Engineer: The target is a thermonuclease family protein from Ferruginibacter, possibly just one domain of it.

Target sequence: MKTLLFLLFTTALIAGCNSAEAQSPPHGKVIHIIDGDTYDILLDNHTTKRIRMEGIDAPERGMPFYKLSKNYLSRLCFGAAVSIETTGKDRYGRTLAKTWLATGKEAGLLMVEAGYAWHFKKYSTDIQLANAALKARKNKLGLWAEKSAMAPWAWRKNKININRAKMKLNKFHAA

Starting minibinder: SRLERLERAGLEFLSASMDYTEAFSDAQKGIEEDGPPSDNDREFYDESARNLAAAKRRLIKALAQ

Here is the predicted structure of the unmutated complex.
Amino acid sequence: MKTLLFLLFTTALIAGCNSAEAQSPPHGKVIHIIDGDTYDILLDNHTTKRIRMEGIDAPERGMPFYKLSKNYLSRLCFGAAVSIETTGKDRYGRTLAKTWLATGKEAGLLMVEAGYAWHFKKYSTDIQLANAALKARKNKLGLWAEKSAMAPWAWRKNKININRAKMKLNKFHAA
Amino acid sequence: SRLERLERAGLEFLSASMDYTEAFSDAQKGIEEDGPPSDNDREFYDESARNLAAAKRRLIKALAQ
Repeated sequence: MKTLLFLLFTTALIAGCNSAEAQSPPHGKVIHIIDGDTYDILLDNHTTKRIRMEGIDAPERGMPFYKLSKNYLSRLCFGAAVSIETTGKDRYGRTLAKTWLATGKEAGLLMVEAGYAWHFKKYSTDIQLANAALKARKNKLGLWAEKSAMAPWAWRKNKININRAKMKLNKFHAA
Repeated sequence: SRLERLERAGLEFLSASMDYTEAFSDAQKGIEEDGPPSDNDREFYDESARNLAAAKRRLIKALAQ
């Protein structure tokens, strides 16, 4: 009953907004948050996809602020309908996309504005993300409240070096 | 509404189940490859197990309403 009424209300809103656009970006429901820049979406075509949000980098499991960053993204969009604007794949084969909330705001930009993700300058020249990152840092928001915040890419480089040394040691003992 | 609360509890359980499955796989790979899981993998496994149990309880409660 309520689901049917919601669909009728949504259809009326879509019809009212149908004025100029021939098609919309893919829609789906956010069903799982991995961390502050990665989530799973159940698309309207009934497929699931793991989305890496373009242009940002969030703390990974084991880093300071991982849970806060993950929880902030969850508050923005877990269980909500979003639109994705796919922009490609990263070097690991993950789908890169911008994520658009029902409010019209981009989730990745909101994450950077709140100080729970970095602008990933190596892979992005987005001026809105750059300005948001500068403002969040100036105002000591989220991650920037810590004097010694380590960027996720720096932390991954350190972790890779430790794992490489461990793998060499393990191969020595296993041989 | 009742239906909305049930749907939310189901999504939370699904999400917790996906976390738990990943945590179990990470811990198992560490054991198989060469020794005990890292402290990070153990913490993730323990936390995801607690979160899954909590999500299960919430889903059961929502089904009972």

Structures and binding effects here are all computed estimates, and none has been tested by experiment.

What happens when the binder takes R8K and D19F together?

Analyst: The calculation strongly disfavors the pair, and no reliable bound arrangement emerges. In the starting binder's first helix, Arg8 rests against target Phe78 and hydrogen-bonds to its backbone, while Asp19 hydrogen-bonds to target His32 and forms a salt bridge with Lys70. Phenylalanine can make neither of those side-chain bonds, though this step cannot separate the two swaps. The start remains the running best.

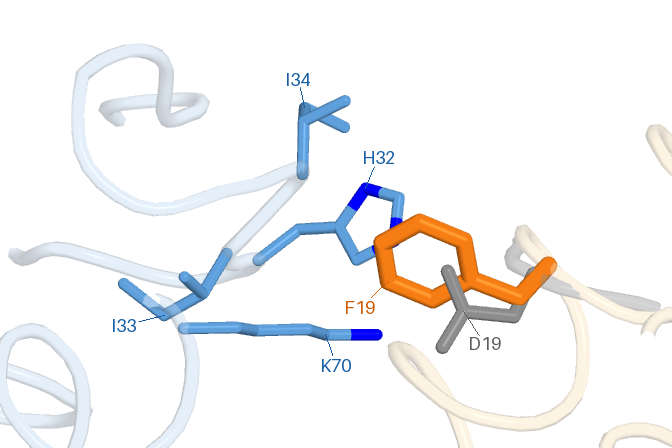
D19F overlaid on the earlier pose near target His32, Ile33, Ile34 and Lys70, with the old side chain gray, the new one orange and target residues blue. These views use one predicted model apiece and draw its polar contacts as dashes; the text goes by what most predictions agree on, which may be fewer bonds.

Engineer: How about P36E, in the binder's loop?

Analyst: Predicted affinity increases, and this becomes the running best. Neither proline nor glutamate holds a steady contact with the target, so the contacts leave the gain unexplained.

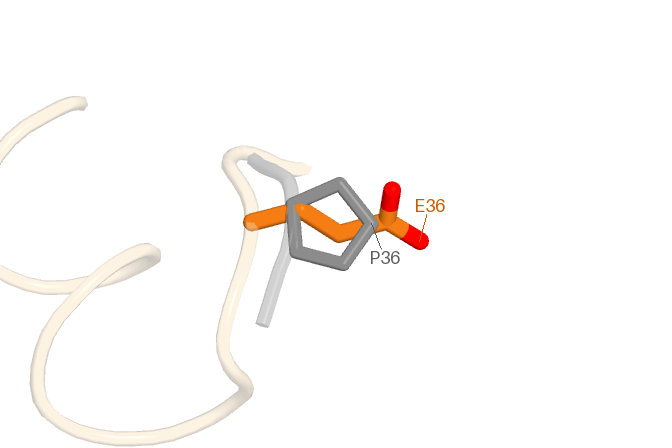
P36E, with no target residue near enough to draw.

Engineer: With Glu36 in place, what do R8F and F44L do?

Analyst: Predicted affinity falls sharply, so both are dropped. Binder Phe8 still touches target Phe78 but cannot supply arginine's hydrogen bond. In the second helix, Phe44 lies against target Arg61, whereas Leu44 meets Tyr66 as the whole binder shifts. New contacts form, including a salt bridge from binder Glu22 to Arg61, but binder Met18 leaves target Asp40 and binder Asp41 loses Arg61. Either swap could be responsible.

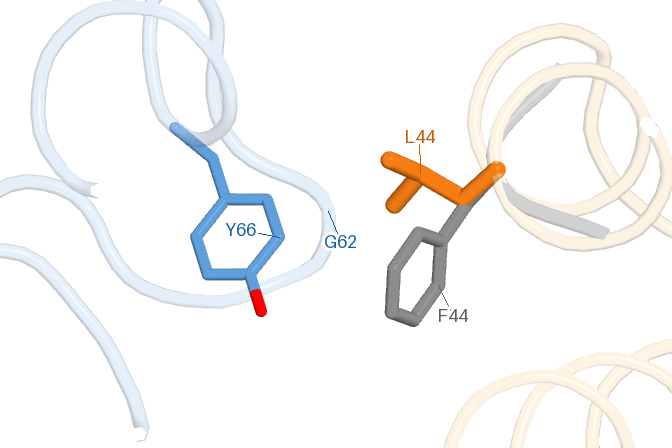
F44L near target Gly62 and Tyr66, with the old binder overlaid on the new pose.

Engineer: And N40D with E47K, both in the second helix?

Analyst: The predicted effect is strongly negative, and neither is kept. Binder Asn40 sits against target Arg61 with a backbone hydrogen bond, while aspartate only grazes Arg61 and Gly62. Binder Glu47 pairs with target Lys67, and lysine there finds no lasting partner. Putting a positive charge opposite another plausibly hurts, although both positions lose contact.

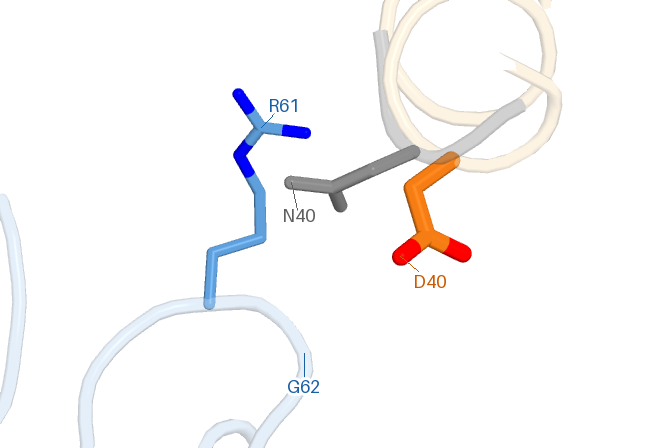
N40D beside target Arg61 and Gly62.

Engineer: What comes of E7D plus D19A?

Analyst: By the model, this binder is far less likely to bind, and its placement is uncertain. Binder Glu7 normally forms a salt bridge with target Lys29, and aspartate keeps the charge with less reach. Alanine at 19 removes the group that engages target His32 and Lys70. Suspicion falls on losing Asp19 again, but it has yet to change alone. The running best stands.

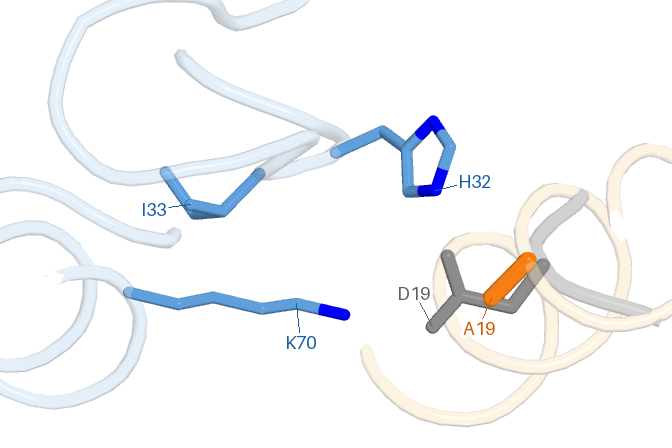
D19A overlaid on the earlier pose, near target His32, Ile33 and Lys70.

Engineer: Does L14I alone make a difference?

Analyst: Predicted affinity is essentially unchanged, so leucine stays. Binder Leu14 leans on target Ile31, and isoleucine, which branches closer to the backbone, does not hold that contact. This suggests that the contact contributes little.

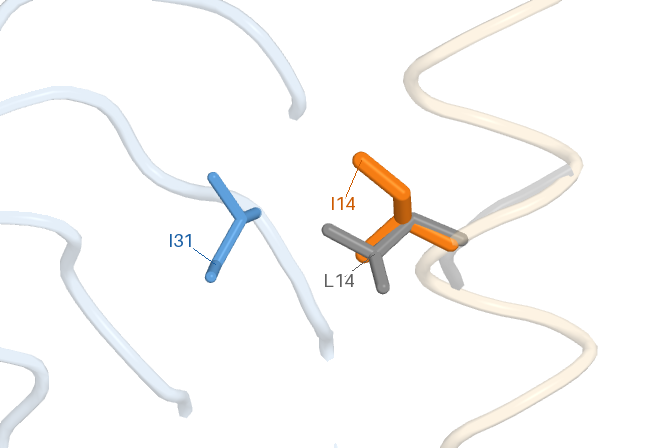
L14I next to target Ile31.

Engineer: What about L11S together with E47K?

Analyst: The pair is heavily disfavored by the calculation and discarded, with no dependable docking. Binder Leu11 nestles against target Lys29, Ile31 and Phe78, a largely greasy patch that a small, polar serine would cover poorly. E47K also removes the acid facing target Lys67. The earlier variant with E47K still docked, which hints that Leu11 helps seat the binder.

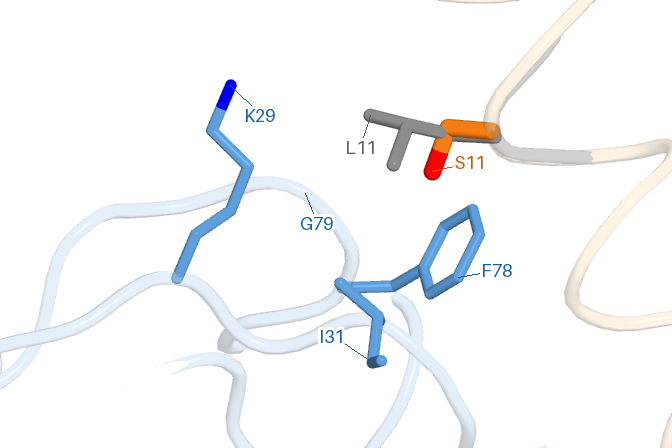
L11S overlaid on the earlier pose, near target Lys29, Ile31, Phe78 and Gly79.

Engineer: How does D19M fare by itself?

Analyst: Predicted affinity decreases steeply, and the model cannot settle on a pose. This swap isolates binder Asp19, which stays. Methionine, like phenylalanine and alanine, lacks a carboxylate for target His32 and Lys70. Since these replacements differ so much in size, the missing polar bonds are the likeliest common cause.

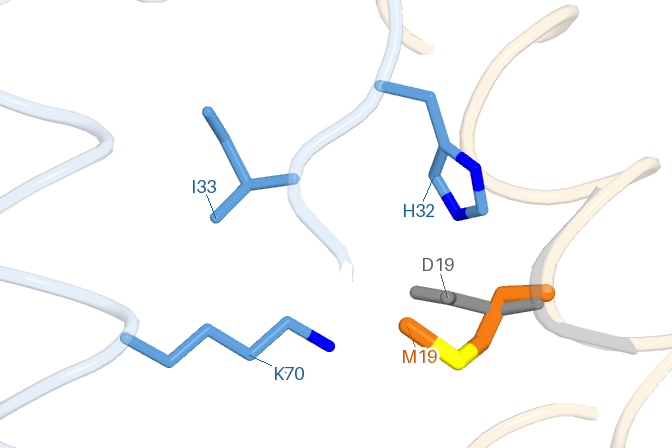
D19M overlaid on the earlier pose, near target His32, Ile33 and Lys70.

Engineer: And N40F on its own?

Analyst: Its predicted effect is negative, so it is left behind. Binder Phe40 rests on target Gly62, giving up asparagine's packing and backbone hydrogen bond with Arg61. Binder Asp19 gains packing against target His32, but that apparently does not make up for leaving Arg61.

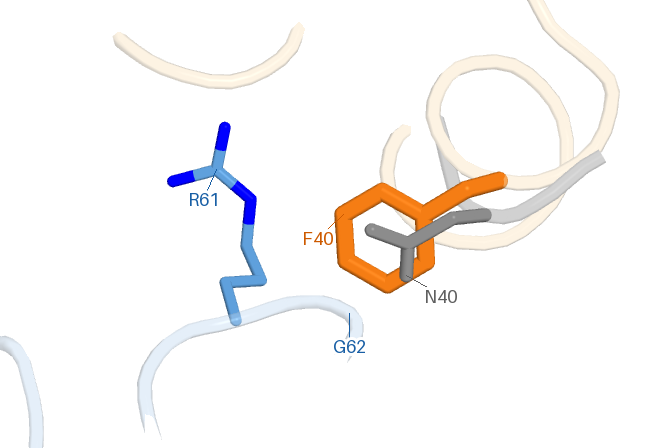
N40F beside target Arg61 and Gly62.

Engineer: What does L11H do?

Analyst: It makes the binder much less likely to bind, by the model, and leaves no trustworthy pose. Histidine has more bulk than serine, but it too is polar, and its flat ring probably suits target Ile31 and Phe78 poorly. Both replacements fit a need for hydrophobic packing here. Binder Leu11 is retained.

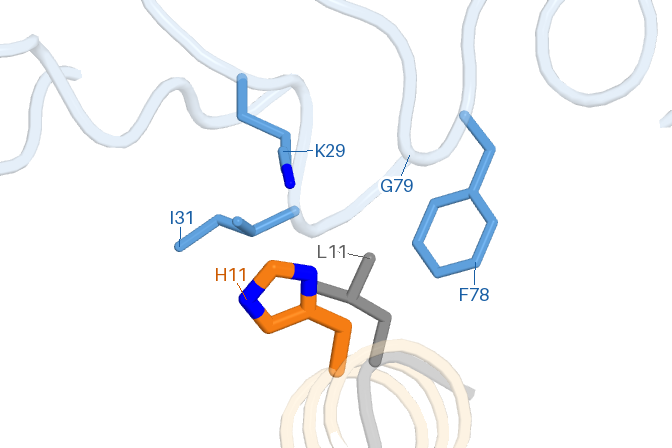
L11H with target Lys29, Ile31, Phe78 and Gly79.

Engineer: Suppose the first helix takes L14F and S15R?

Analyst: Predicted affinity falls a long way, with no credible placement, so neither carries forward. In the running best, binder Leu14 touches target Ile31 and binder Ser15 lies against target Phe78. Both replacements are larger and may crowd the helix off this surface, but their effects cannot be told apart.

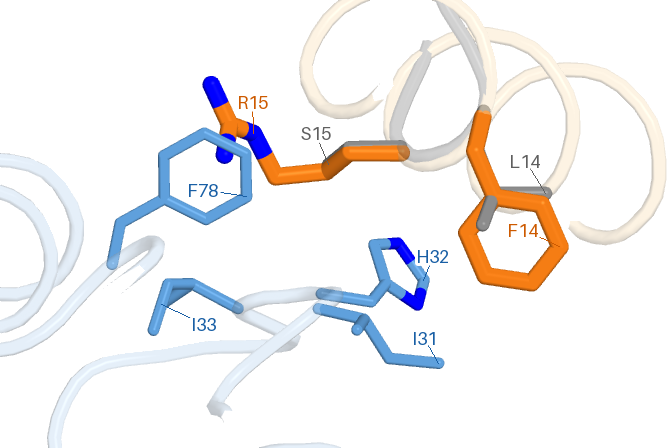
S15R and L14F overlaid on the earlier pose, near target Ile31, His32, Ile33 and Phe78.

Engineer: Where does E7D with E47P come out?

Analyst: The calculation disfavors it by a wide margin, leaving the running best as it is. Binder Asp7 preserves the salt bridge to target Lys29, while binder Pro47 loses the one to Lys67. Proline also tends to disrupt helices, so position 47 is the likelier culprit.

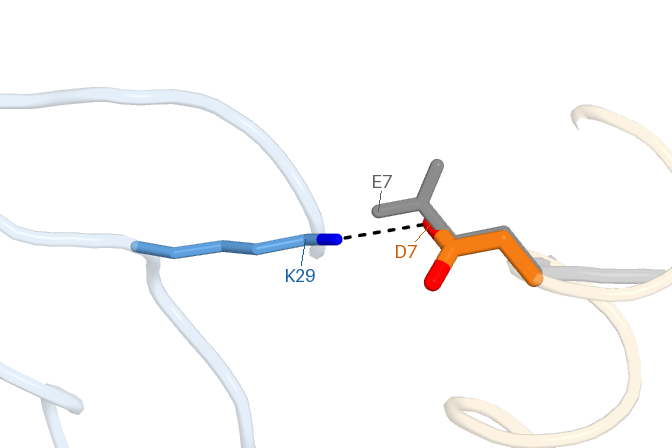
E7D facing target Lys29.

Engineer: What is the outcome for D26I and N40H?

Analyst: Predicted affinity decreases, and both are set aside. Binder Asp26, in the first helix, forms a salt bridge with target Arg61, which Asn40 also touches. Neither isoleucine nor histidine keeps a steady target contact, and binder Asp41 loses its bridge to Arg61 too. That combined retreat from the arginine may explain the decline.

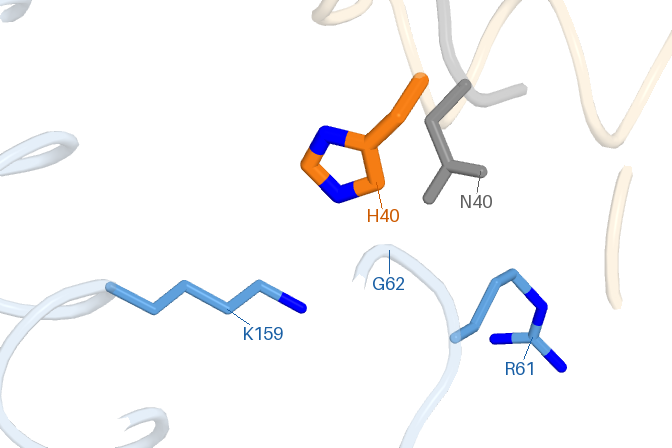
N40H with target Arg61, Gly62 and Lys159.

Engineer: How do E22D and N40V compare?

Analyst: They are favored by the calculation and give a new running best. In the first helix, binder Asp22 keeps glutamate's salt bridge to target Arg50 with a shorter side chain. Binder Val40 gives up the backbone hydrogen bond but packs against both Arg61 and Gly62, staying in firm touch with the arginine where aspartate, phenylalanine and histidine do not. Binder Asp19 adds packing on target His32, while binder Asp41 lets go of Arg61. The credit belongs to the pair, since neither appears alone.

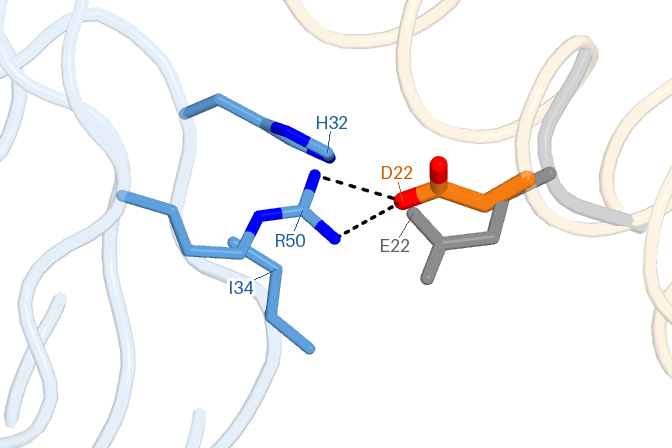
E22D near target His32, Ile34 and Arg50.

Engineer: On that design, what about L14I with Q65E?

Analyst: The predicted effect is about neutral, and neither is adopted. Binder Ile14 again slips away from target Ile31. Position 65, at the binder's C-terminus, has no stable partner as either glutamine or glutamate.

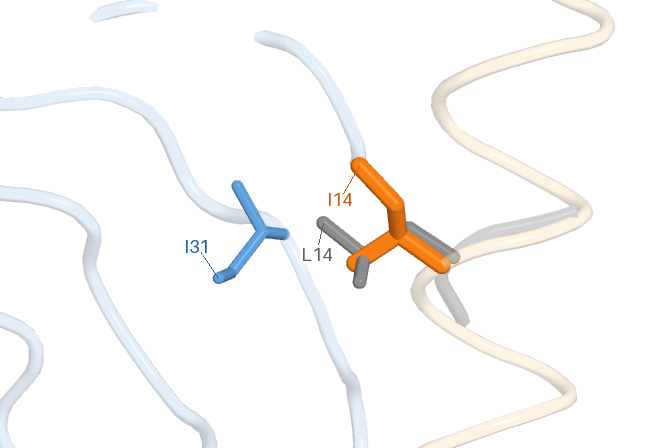
L14I alongside target Ile31.

Engineer: And E7D combined with E47W?

Analyst: Predicted affinity drops markedly, so the running best holds. This time binder Asp7 misses target Lys29, and Trp47 merely brushes target Lys67 and Lys70 in place of glutamate's salt bridge. Binder Leu14 also leaves target Ile31, though binder Asp41 regains Arg61. Every variant lacking Glu47 fares badly in the model, but each carries a second swap.

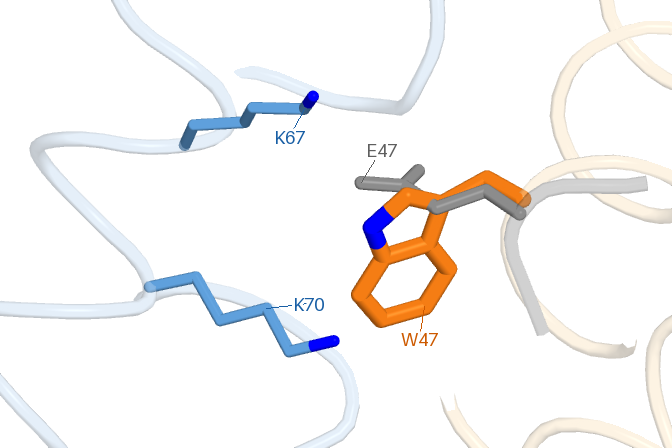
E47W near target Lys67 and Lys70.

Engineer: What do D41S and L59F bring?

Analyst: Predicted affinity rises, and both join the running best. Neither of these second-helix positions contacts the target steadily, before or after. Elsewhere, binder Glu47 gains a salt bridge to target Arg61 as binder Asp26 loses its own. The benefit may be indirect, and the contacts do not reveal which swap matters.

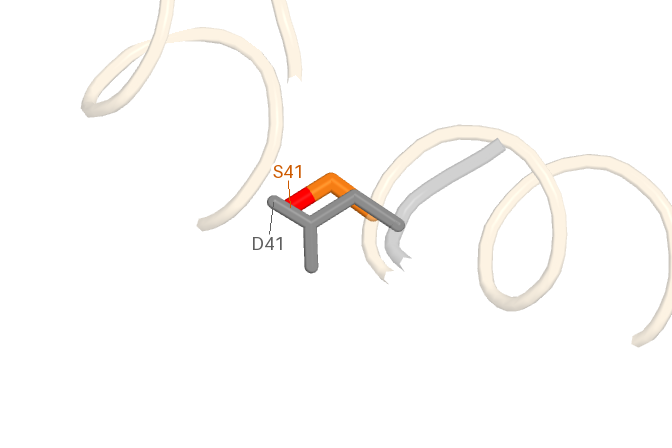
D41S, with no target residue within drawing range.

Engineer: Which design is best overall?

Analyst: That one, carrying E22D, P36E, N40V, D41S and L59F. Its modeled interface is confident, and its predicted affinity is far above the start's.

Final sequence: SRLERLERAGLEFLSASMDYTDAFSDAQKGIEEDGEPSDVSREFYDESARNLAAAKRRFIKALAQ

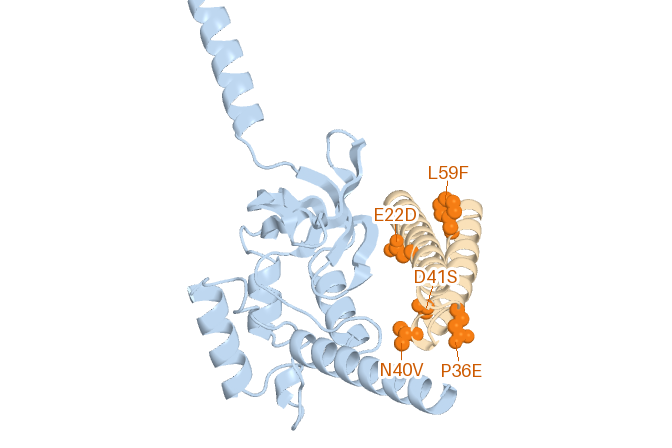
The final complex, with the target pale blue, the binder pale orange and side chains changed from the start as orange spheres.

Engineer: So what does this target want from a binder?

Analyst: The predictions favor a hydrophobic contact patch backed by well-placed acids. Single swaps make the firmest case for binder Leu11, against target Ile31 and Phe78, and binder Asp19, bonded to target His32 and Lys70. Around them, the best design has Arg8 hydrogen-bonding to the backbone of target Phe78, a small Ser15 against His32 and Phe78, and Met18 covering target Ile31, His32 and Asp40. Binder position 14 accepts leucine or isoleucine.

Evidence from paired swaps supports acids at binder position 22, facing target Arg50, and at 47, facing Arg61 and Lys67. It also supports a compact Val40 against target Arg61 and Gly62, with aromatic Phe44 on Arg61. The predictions argue against polar residues at 11, nonpolar ones at 19, added bulk at 14 and 15 together, rings at 40, and giving up the negative charge at 47.